Engineer: The target is 7,8-dihydroneopterin aldolase from Gammaproteobacteria: MDTIFVTDLRIEAVVGIWDWERALPQTVSIDLALAGDIRSAAAADRIDATFDYRAISKRVDAYVRASKFQLIETMAEKVAELIREEFAVPWVKVSVHKPWAVRGAQDVGITIERGER

The starting minibinder is: SKEALYASVLADYKQLERERKELFAAWKRRGGKGSPYADYNMPGFNDYRWLVHRARLNKKLLKKLEREIAAQ

Predicted structure:
């Protein structure tokens, strides 16, 4: 099964357990990989026949922006659930990144895979 | 309270800026030119970027809290 990906979707979101984290949005970065068969869209060669990654990205952005999760693990789980249930995507991989959250490290994050390919 | 969070964030901000300035001064003494933000070979490069990031967030939060406290 083919994979369509969205990389580095940057969203301002409240995430974390500390008082300052609860009071101010931080930039999180989300990567998505979506399983699908692209052959029908390619055969039609039409902009509206492709996998709806634009709609998924907009929905994820709005959802995460409005969220106030304590854990990036929870954020990743809920984003994966949203994509699979609302867009009927059979398999998704979600990475949630918190850049510069750990002193001395460029990035810290979680990657999960949910569903069947 | 908002006042207690403000005091804590301000103390953190001052410490972050002291450390950032120390790293910047050390970088200049070693012949650094331009911006240390683009110098991947800077000793403490990840620390410097982290300090910049956290100081920016603390400054933003301080301004937000100042407005909220003033609005009470």
């Amino acid at each position: 099964m083919d994979t369509i990906f969205v990389t580095d979707l940057r969203i301002e979101a409240v995430v974390g357990i500390w008082d300052w984290e609860r009071a101010l949005p931080q930039t999180v970065s989300i990567d998505l990989a979506l399983a699908g068969d692209i052959r029908s869209a390619a055969a039609a060669d039409r902009i509206d026949a492709t996998f709806d990654y634009r709609a998924i990205s907009k929905r994820v952005d709005a959802y995460v922006r409005a969220s106030k999760f304590q854990l990036i693990e929870t954020m990743a789980e809920k984003v994966a659930e949203l994509i699979r249930e609302e867009f009927a995507v059979p398999w998704v991989k979600v990475s949630v990144h918190k850049p510069w959250a750990v002193r001395g490290a460029q990035d810290v994050g979680i990657t999960i895979e949910r569903g069947e390919r | 309270s908002k006042e207690a969070l403000y005091a804590s964030v301000l103390a953190d901000y001052k410490q972050l800026e002291r450390e950032r300035k120390e790293l910047f001064a050390a970088w200049k003494r070693r012949g650094g030119k331009g911006s240390p933000y683009a110098d991947y070979n800077m000793p403490g490069f990840n620390d410097y970027r982290w300090l910049v990031h956290r100081a920016r967030l603390n400054k933003k939060l301080l301004k937000k809290l100042e407005r909220e406290i003033a609005a009470q």

Analyst: Every structure and binding outcome here is computed rather than measured.

Engineer: True or false: the binder mutations L5F+L61M change predicted binding very little.

Analyst: False; it deteriorates. In binder helix 1, Phe5 trades target Asp19 for Trp20. In helix 3, Met61 keeps target Trp20 and Leu24 but loses Ala23, so branched leucine may fit that hydrophobic patch better. The start remains the reference.

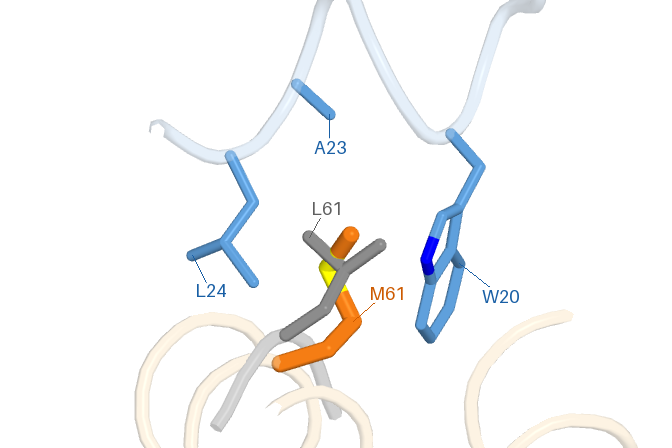
L61M beside target Trp20, Ala23 and Leu24, with the old side chain gray, the new one orange and target residues blue. Here and below, any dashes link polar atoms that lie close in one sampled model; the description keeps to bonds found in a majority of the models.

Engineer: Would the E19Y+R49H candidate outcompete the reference?

Analyst: No, it is predicted to lose badly. Tyr19 hydrogen-bonds to target Arg103, but without glutamate's charge the salt bridge is gone. His49 still meets target Trp100, while binder Trp50 loses its hold on that residue, backbone hydrogen bond included. Either loss could matter.

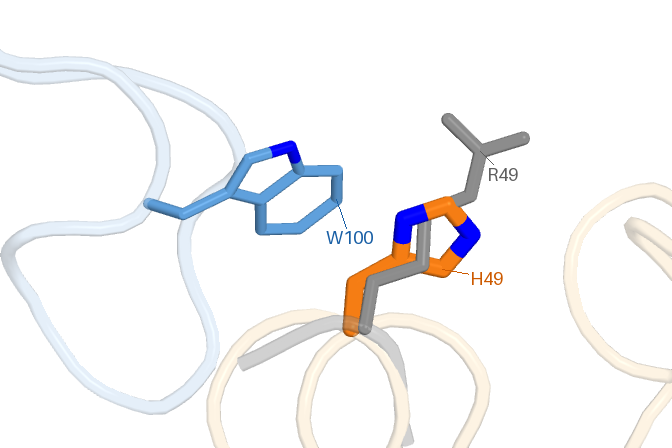
R49H with target Trp100.

Engineer: How does L61V+K64N change affinity?

Analyst: The prediction lowers it. Shorter Val61 reaches only target Leu24, and Asn64 swaps lysine's hydrogen bond to the target's Ala23 backbone for contact with Leu24. Binder Leu57 also loses Leu24. This end of helix 3 seems to need reach.

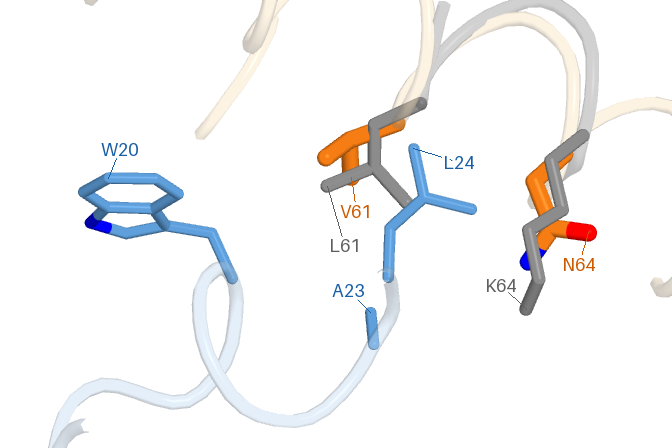
L61V+K64N with target Trp20, Ala23 and Leu24.

Engineer: Tighter or looser after R54F+L57F?

Analyst: Looser, as modelled. Both rings keep the old partners, with Phe54 adding target Trp100 and Phe57 adding Gln26, though binder Asn46 leaves Trp100. The contacts don't readily explain the decline.

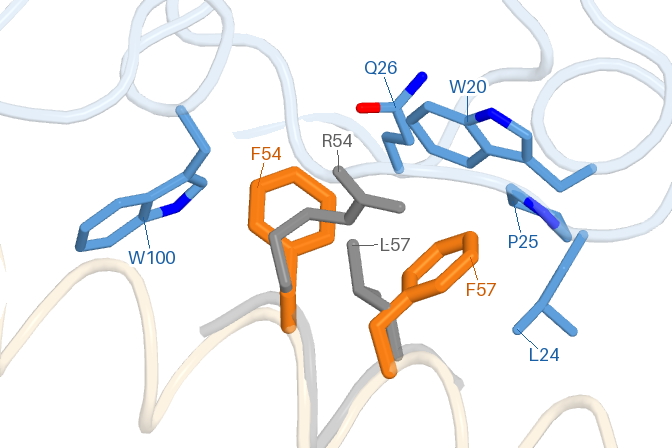
R54F+L57F with target Trp20, Leu24, Gln26 and Trp100.

Engineer: True or false: N46D+K64R makes little difference.

Analyst: False; predicted binding weakens. Arg64 preserves the bond to target Ala23. Asp46 gains a hydrogen bond to target Gln106 but loses Trp100 and the bond to the Gly104 backbone, perhaps because aspartate lacks asparagine's amide donor.

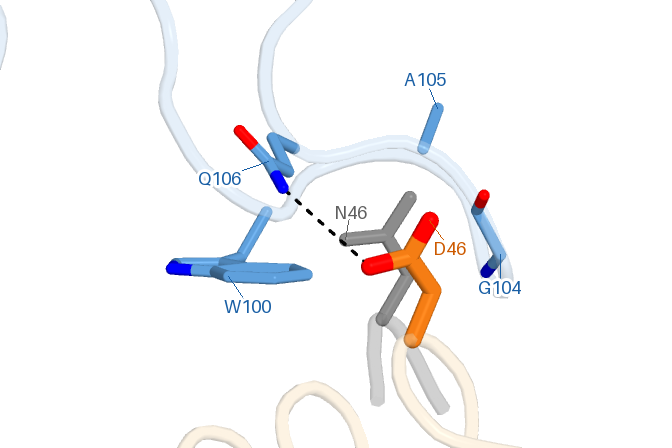
N46D with target Trp100, Gly104 and Gln106.

Engineer: Would L57T+K60L beat the reference?

Analyst: No, it is expected to lose. Small, polar Thr57 keeps target Trp20 but not Leu24, and Leu60 only grazes Leu24, where lysine's long chain rested. Uncovering that hydrophobic side chain is a plausible cost.

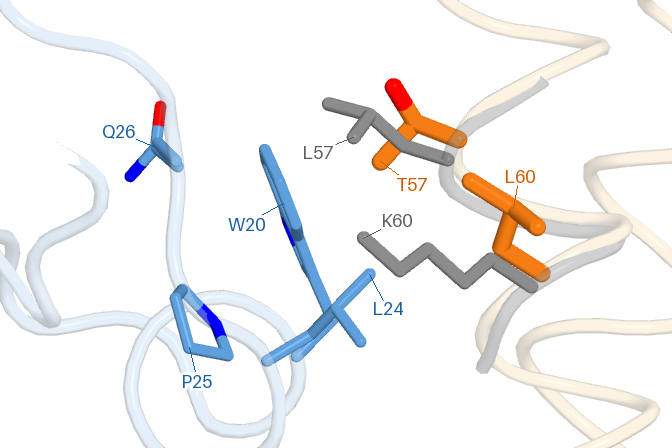
L57T+K60L with target Trp20 and Leu24.

Engineer: What does W50Y+L51S do to affinity?

Analyst: It probably lowers it, by the prediction. Binder Trp50 lies against target Trp100 and Arg103 and bonds to the Trp100 backbone. Tyr50 shifts toward Ala101 and Val102, losing that bond, for which the indole NH seems well placed. Ser51 gives up a faint touch on Arg103, and binder Asp47 loses its salt bridge there.

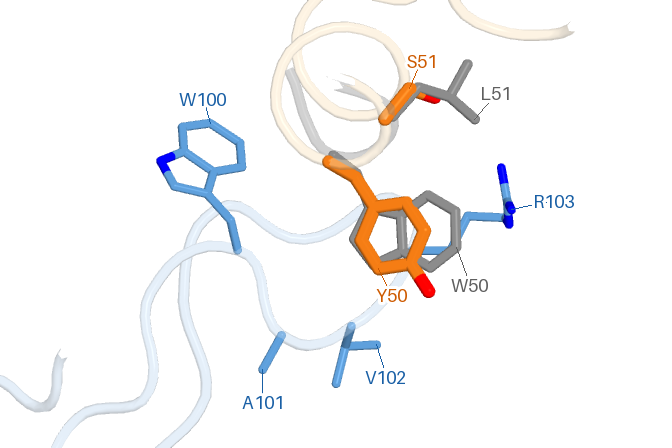
W50Y+L51S with target Trp100, Ala101, Val102 and Arg103.

Engineer: Tighter or looser with L51W+R54L?

Analyst: Far looser, in the prediction. Binder Leu51 skims target Arg103 and Arg54 lies against Trp20. With a bulky ring at 51 and a shorter, uncharged chain at 54, no reliable complex emerges, so the new contacts are unknown.

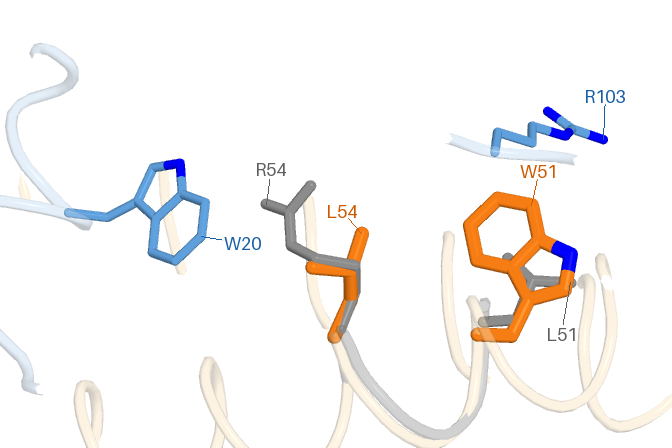
L51W+R54L with target Trp20 and Arg103.

Engineer: True or false: E19N+L61V leaves binding much as it is.

Analyst: False; computed binding drops sharply, and the binder's placement is uncertain. Asn19 has no charge to pair with target Arg103, and Val61 offers less to the Trp20 patch. Weakening both regions at once may be too much.

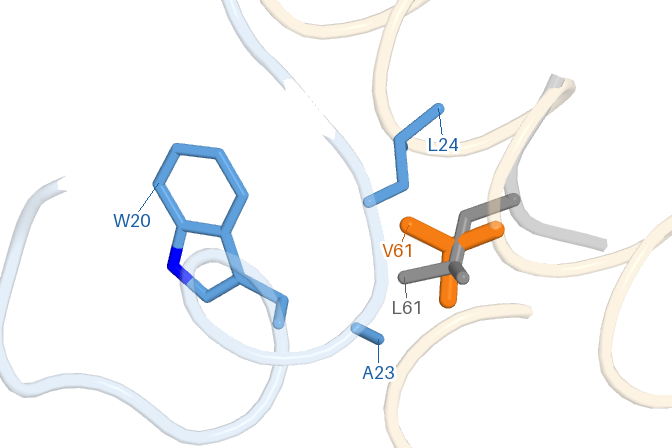
L61V with target Trp20, Ala23 and Leu24.

Engineer: Would V9S+R54M outcompete the reference?

Analyst: No, the prediction has it losing. Ser9, in helix 1, drops valine's slight contact with target Trp20. Met54 still meets Trp20, but binder Leu61 loses Ala23 and Asn46 loses Trp100. Arginine may offer something that hydrophobic replacements lack, though it is never changed alone.

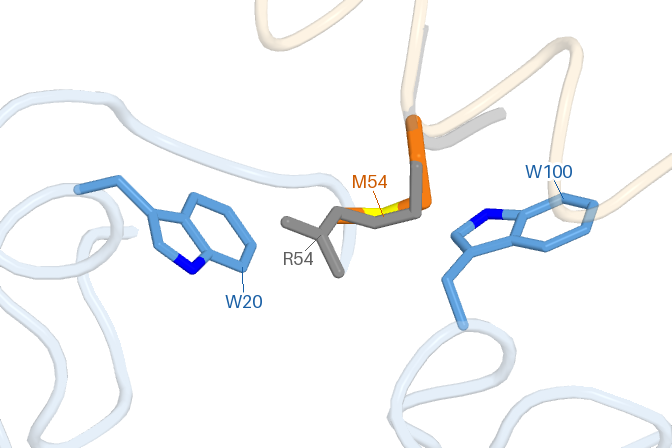
R54M with target Trp20 and Trp100.

Engineer: How does K33S+N58F change affinity?

Analyst: It raises predicted affinity, and this candidate becomes the reference. Binder loop position 33 stays off the target. Asn58 makes no lasting contact, whereas Phe58 settles against target Trp20, and binder His53 gains a hydrogen bond to Trp100. The aromatic pairing is the likelier cause, though it isn't isolated.

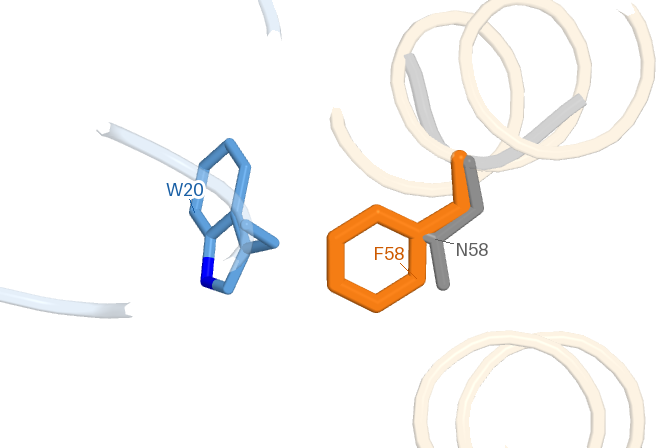
N58F with target Trp20.

Engineer: Tighter or looser after D47G+H53Y?

Analyst: Neither, really, as computed, so the reference stays. Gly47 gives up the salt bridge to target Arg103, and Tyr53 keeps contact with Trp100 without histidine's hydrogen bond. Binder Leu51 now rests against Arg103. Those polar bonds may be dispensable, or their loss offset.

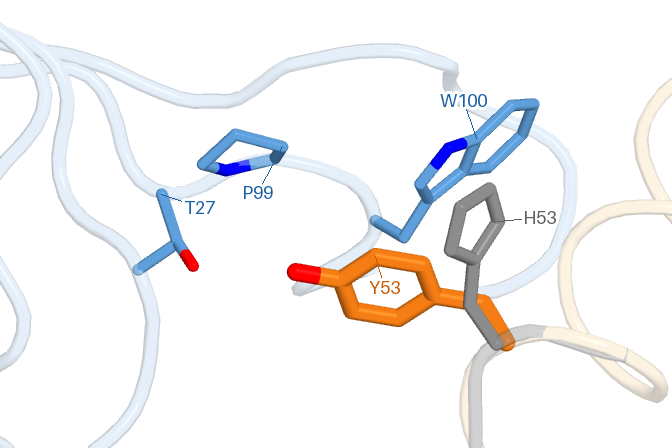
H53Y with target Thr27, Pro99 and Trp100.

Engineer: True or false: E19D+L61E hardly alters binding.

Analyst: False; predicted binding deteriorates greatly, with no dependable arrangement of the complex. Asp19 keeps the charge but may fall short of target Arg103, while Glu61 puts a charge where leucine meets hydrophobic Trp20, Ala23 and Leu24.

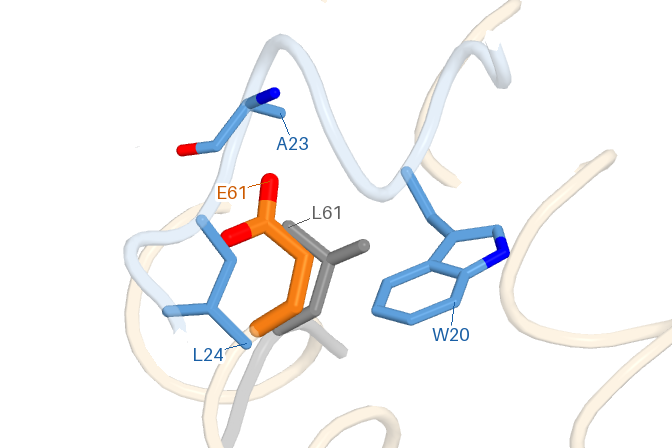
L61E with target Trp20, Ala23 and Leu24.

Engineer: Would F58L+L61A win against the reference?

Analyst: No, it is modelled to lose by a wide margin. Leu58 still meets target Trp20, but tiny Ala61 merely brushes Leu24, and binder Leu57 loses Leu24 too. Thinner hydrophobic cover is the likely reason.

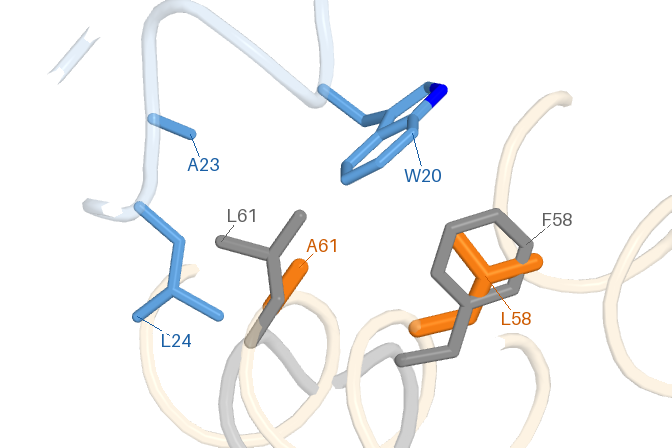
F58L+L61A with target Trp20, Ala23 and Leu24.

Engineer: What happens to affinity with D39L+F45S?

Analyst: It is predicted to rise, making this the reference. Neither binder position, 39 in helix 2 or 45 in the following loop, holds the target before or after. Binder Leu51 gains contact with target Arg103, but that also happens with D47G+H53Y, so the contacts leave the gain unexplained. An effect on the binder's own shape is possible.

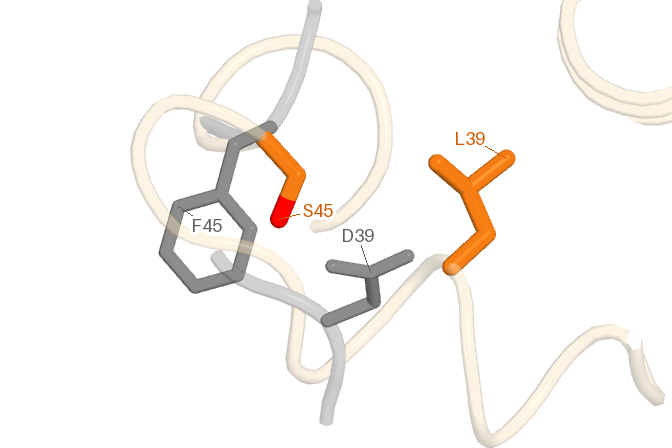
D39L+F45S, with no target residue close enough to draw.

Engineer: Tighter or looser with N46Q+D47Y?

Analyst: Looser, the prediction says. Longer Gln46 loses the bond to the target's Gly104 backbone and only skims that loop. Tyr47 replaces the Arg103 salt bridge with a hydrogen bond, and binder Leu51 leaves Arg103. Since the bridge is lost without net cost in D47G+H53Y, suspicion falls on Gln46 or tyrosine's bulk.

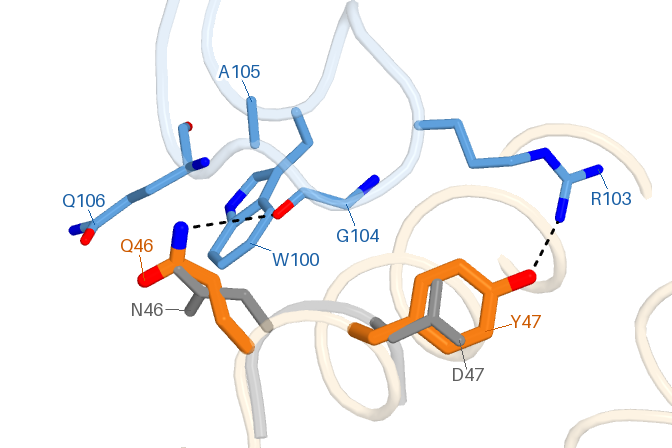
N46Q+D47Y with target Trp100, Arg103, Gly104 and Gln106.

Engineer: True or false: V9M+L57I changes binding very little.

Analyst: False; expected binding worsens. Met9 makes fuller contact with target Trp20, but binder Leu5 loses Asp19, and Ile57 loses Leu24. Like threonine, isoleucine branches near the backbone, which may limit its reach.

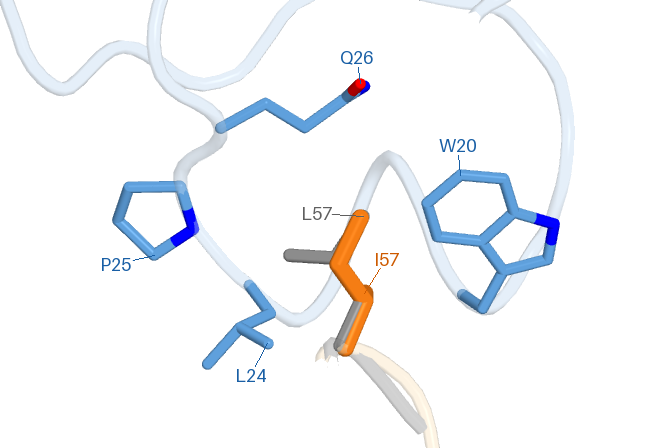
L57I with target Trp20 and Leu24.

Engineer: Which design comes out best?

Analyst: The one carrying K33S+N58F and D39L+F45S, predicted to bind far better than the start, with a confidently modelled interface: SKEALYASVLADYKQLERERKELFAAWKRRGGSGSPYALYNMPGSNDYRWLVHRARLFKKLLKKLEREIAAQ

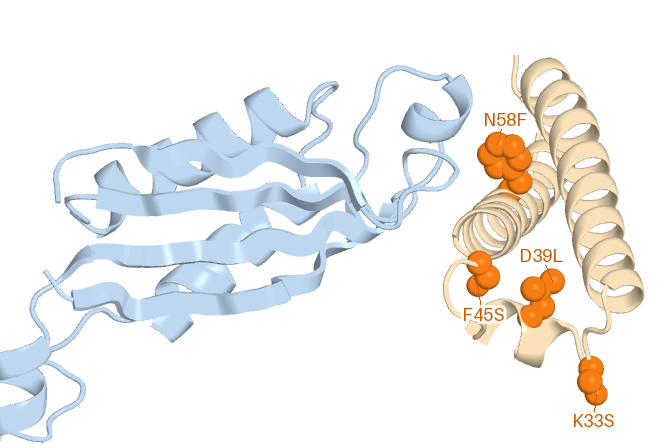
The final complex, with the target pale blue, the binder pale orange and side chains that differ from the start as orange spheres.

Engineer: What does this target want from a binder?

Analyst: The predictions favor helix 3 spanning two patches. Around target Trp20, Ala23 and Leu24, they favor binder leucines at 57 and 61, aromatic Phe58, and the long chains of Lys60 and Lys64, the latter bonding to the Ala23 backbone. Binder Arg54 links the patches, lying against Trp20 and bonding to the Trp100 backbone in the final design.

Along the target loop from Trp100 to Gly104, they favor binder Trp50 and Asn46 for backbone hydrogen bonds, with Glu19 from helix 1 pairing with Arg103. Binder Asp47 and His53 look more negotiable, and Leu39 with Ser45 is favored despite lying off the interface.

They disfavor shrinking or charging binder position 61, beta-branched residues at 57, hydrophobic replacements at 54, and giving up Glu19 or the backbone bonds. Added bulk alone is no guarantee, and because every mutation comes paired, each single-position preference remains an inference.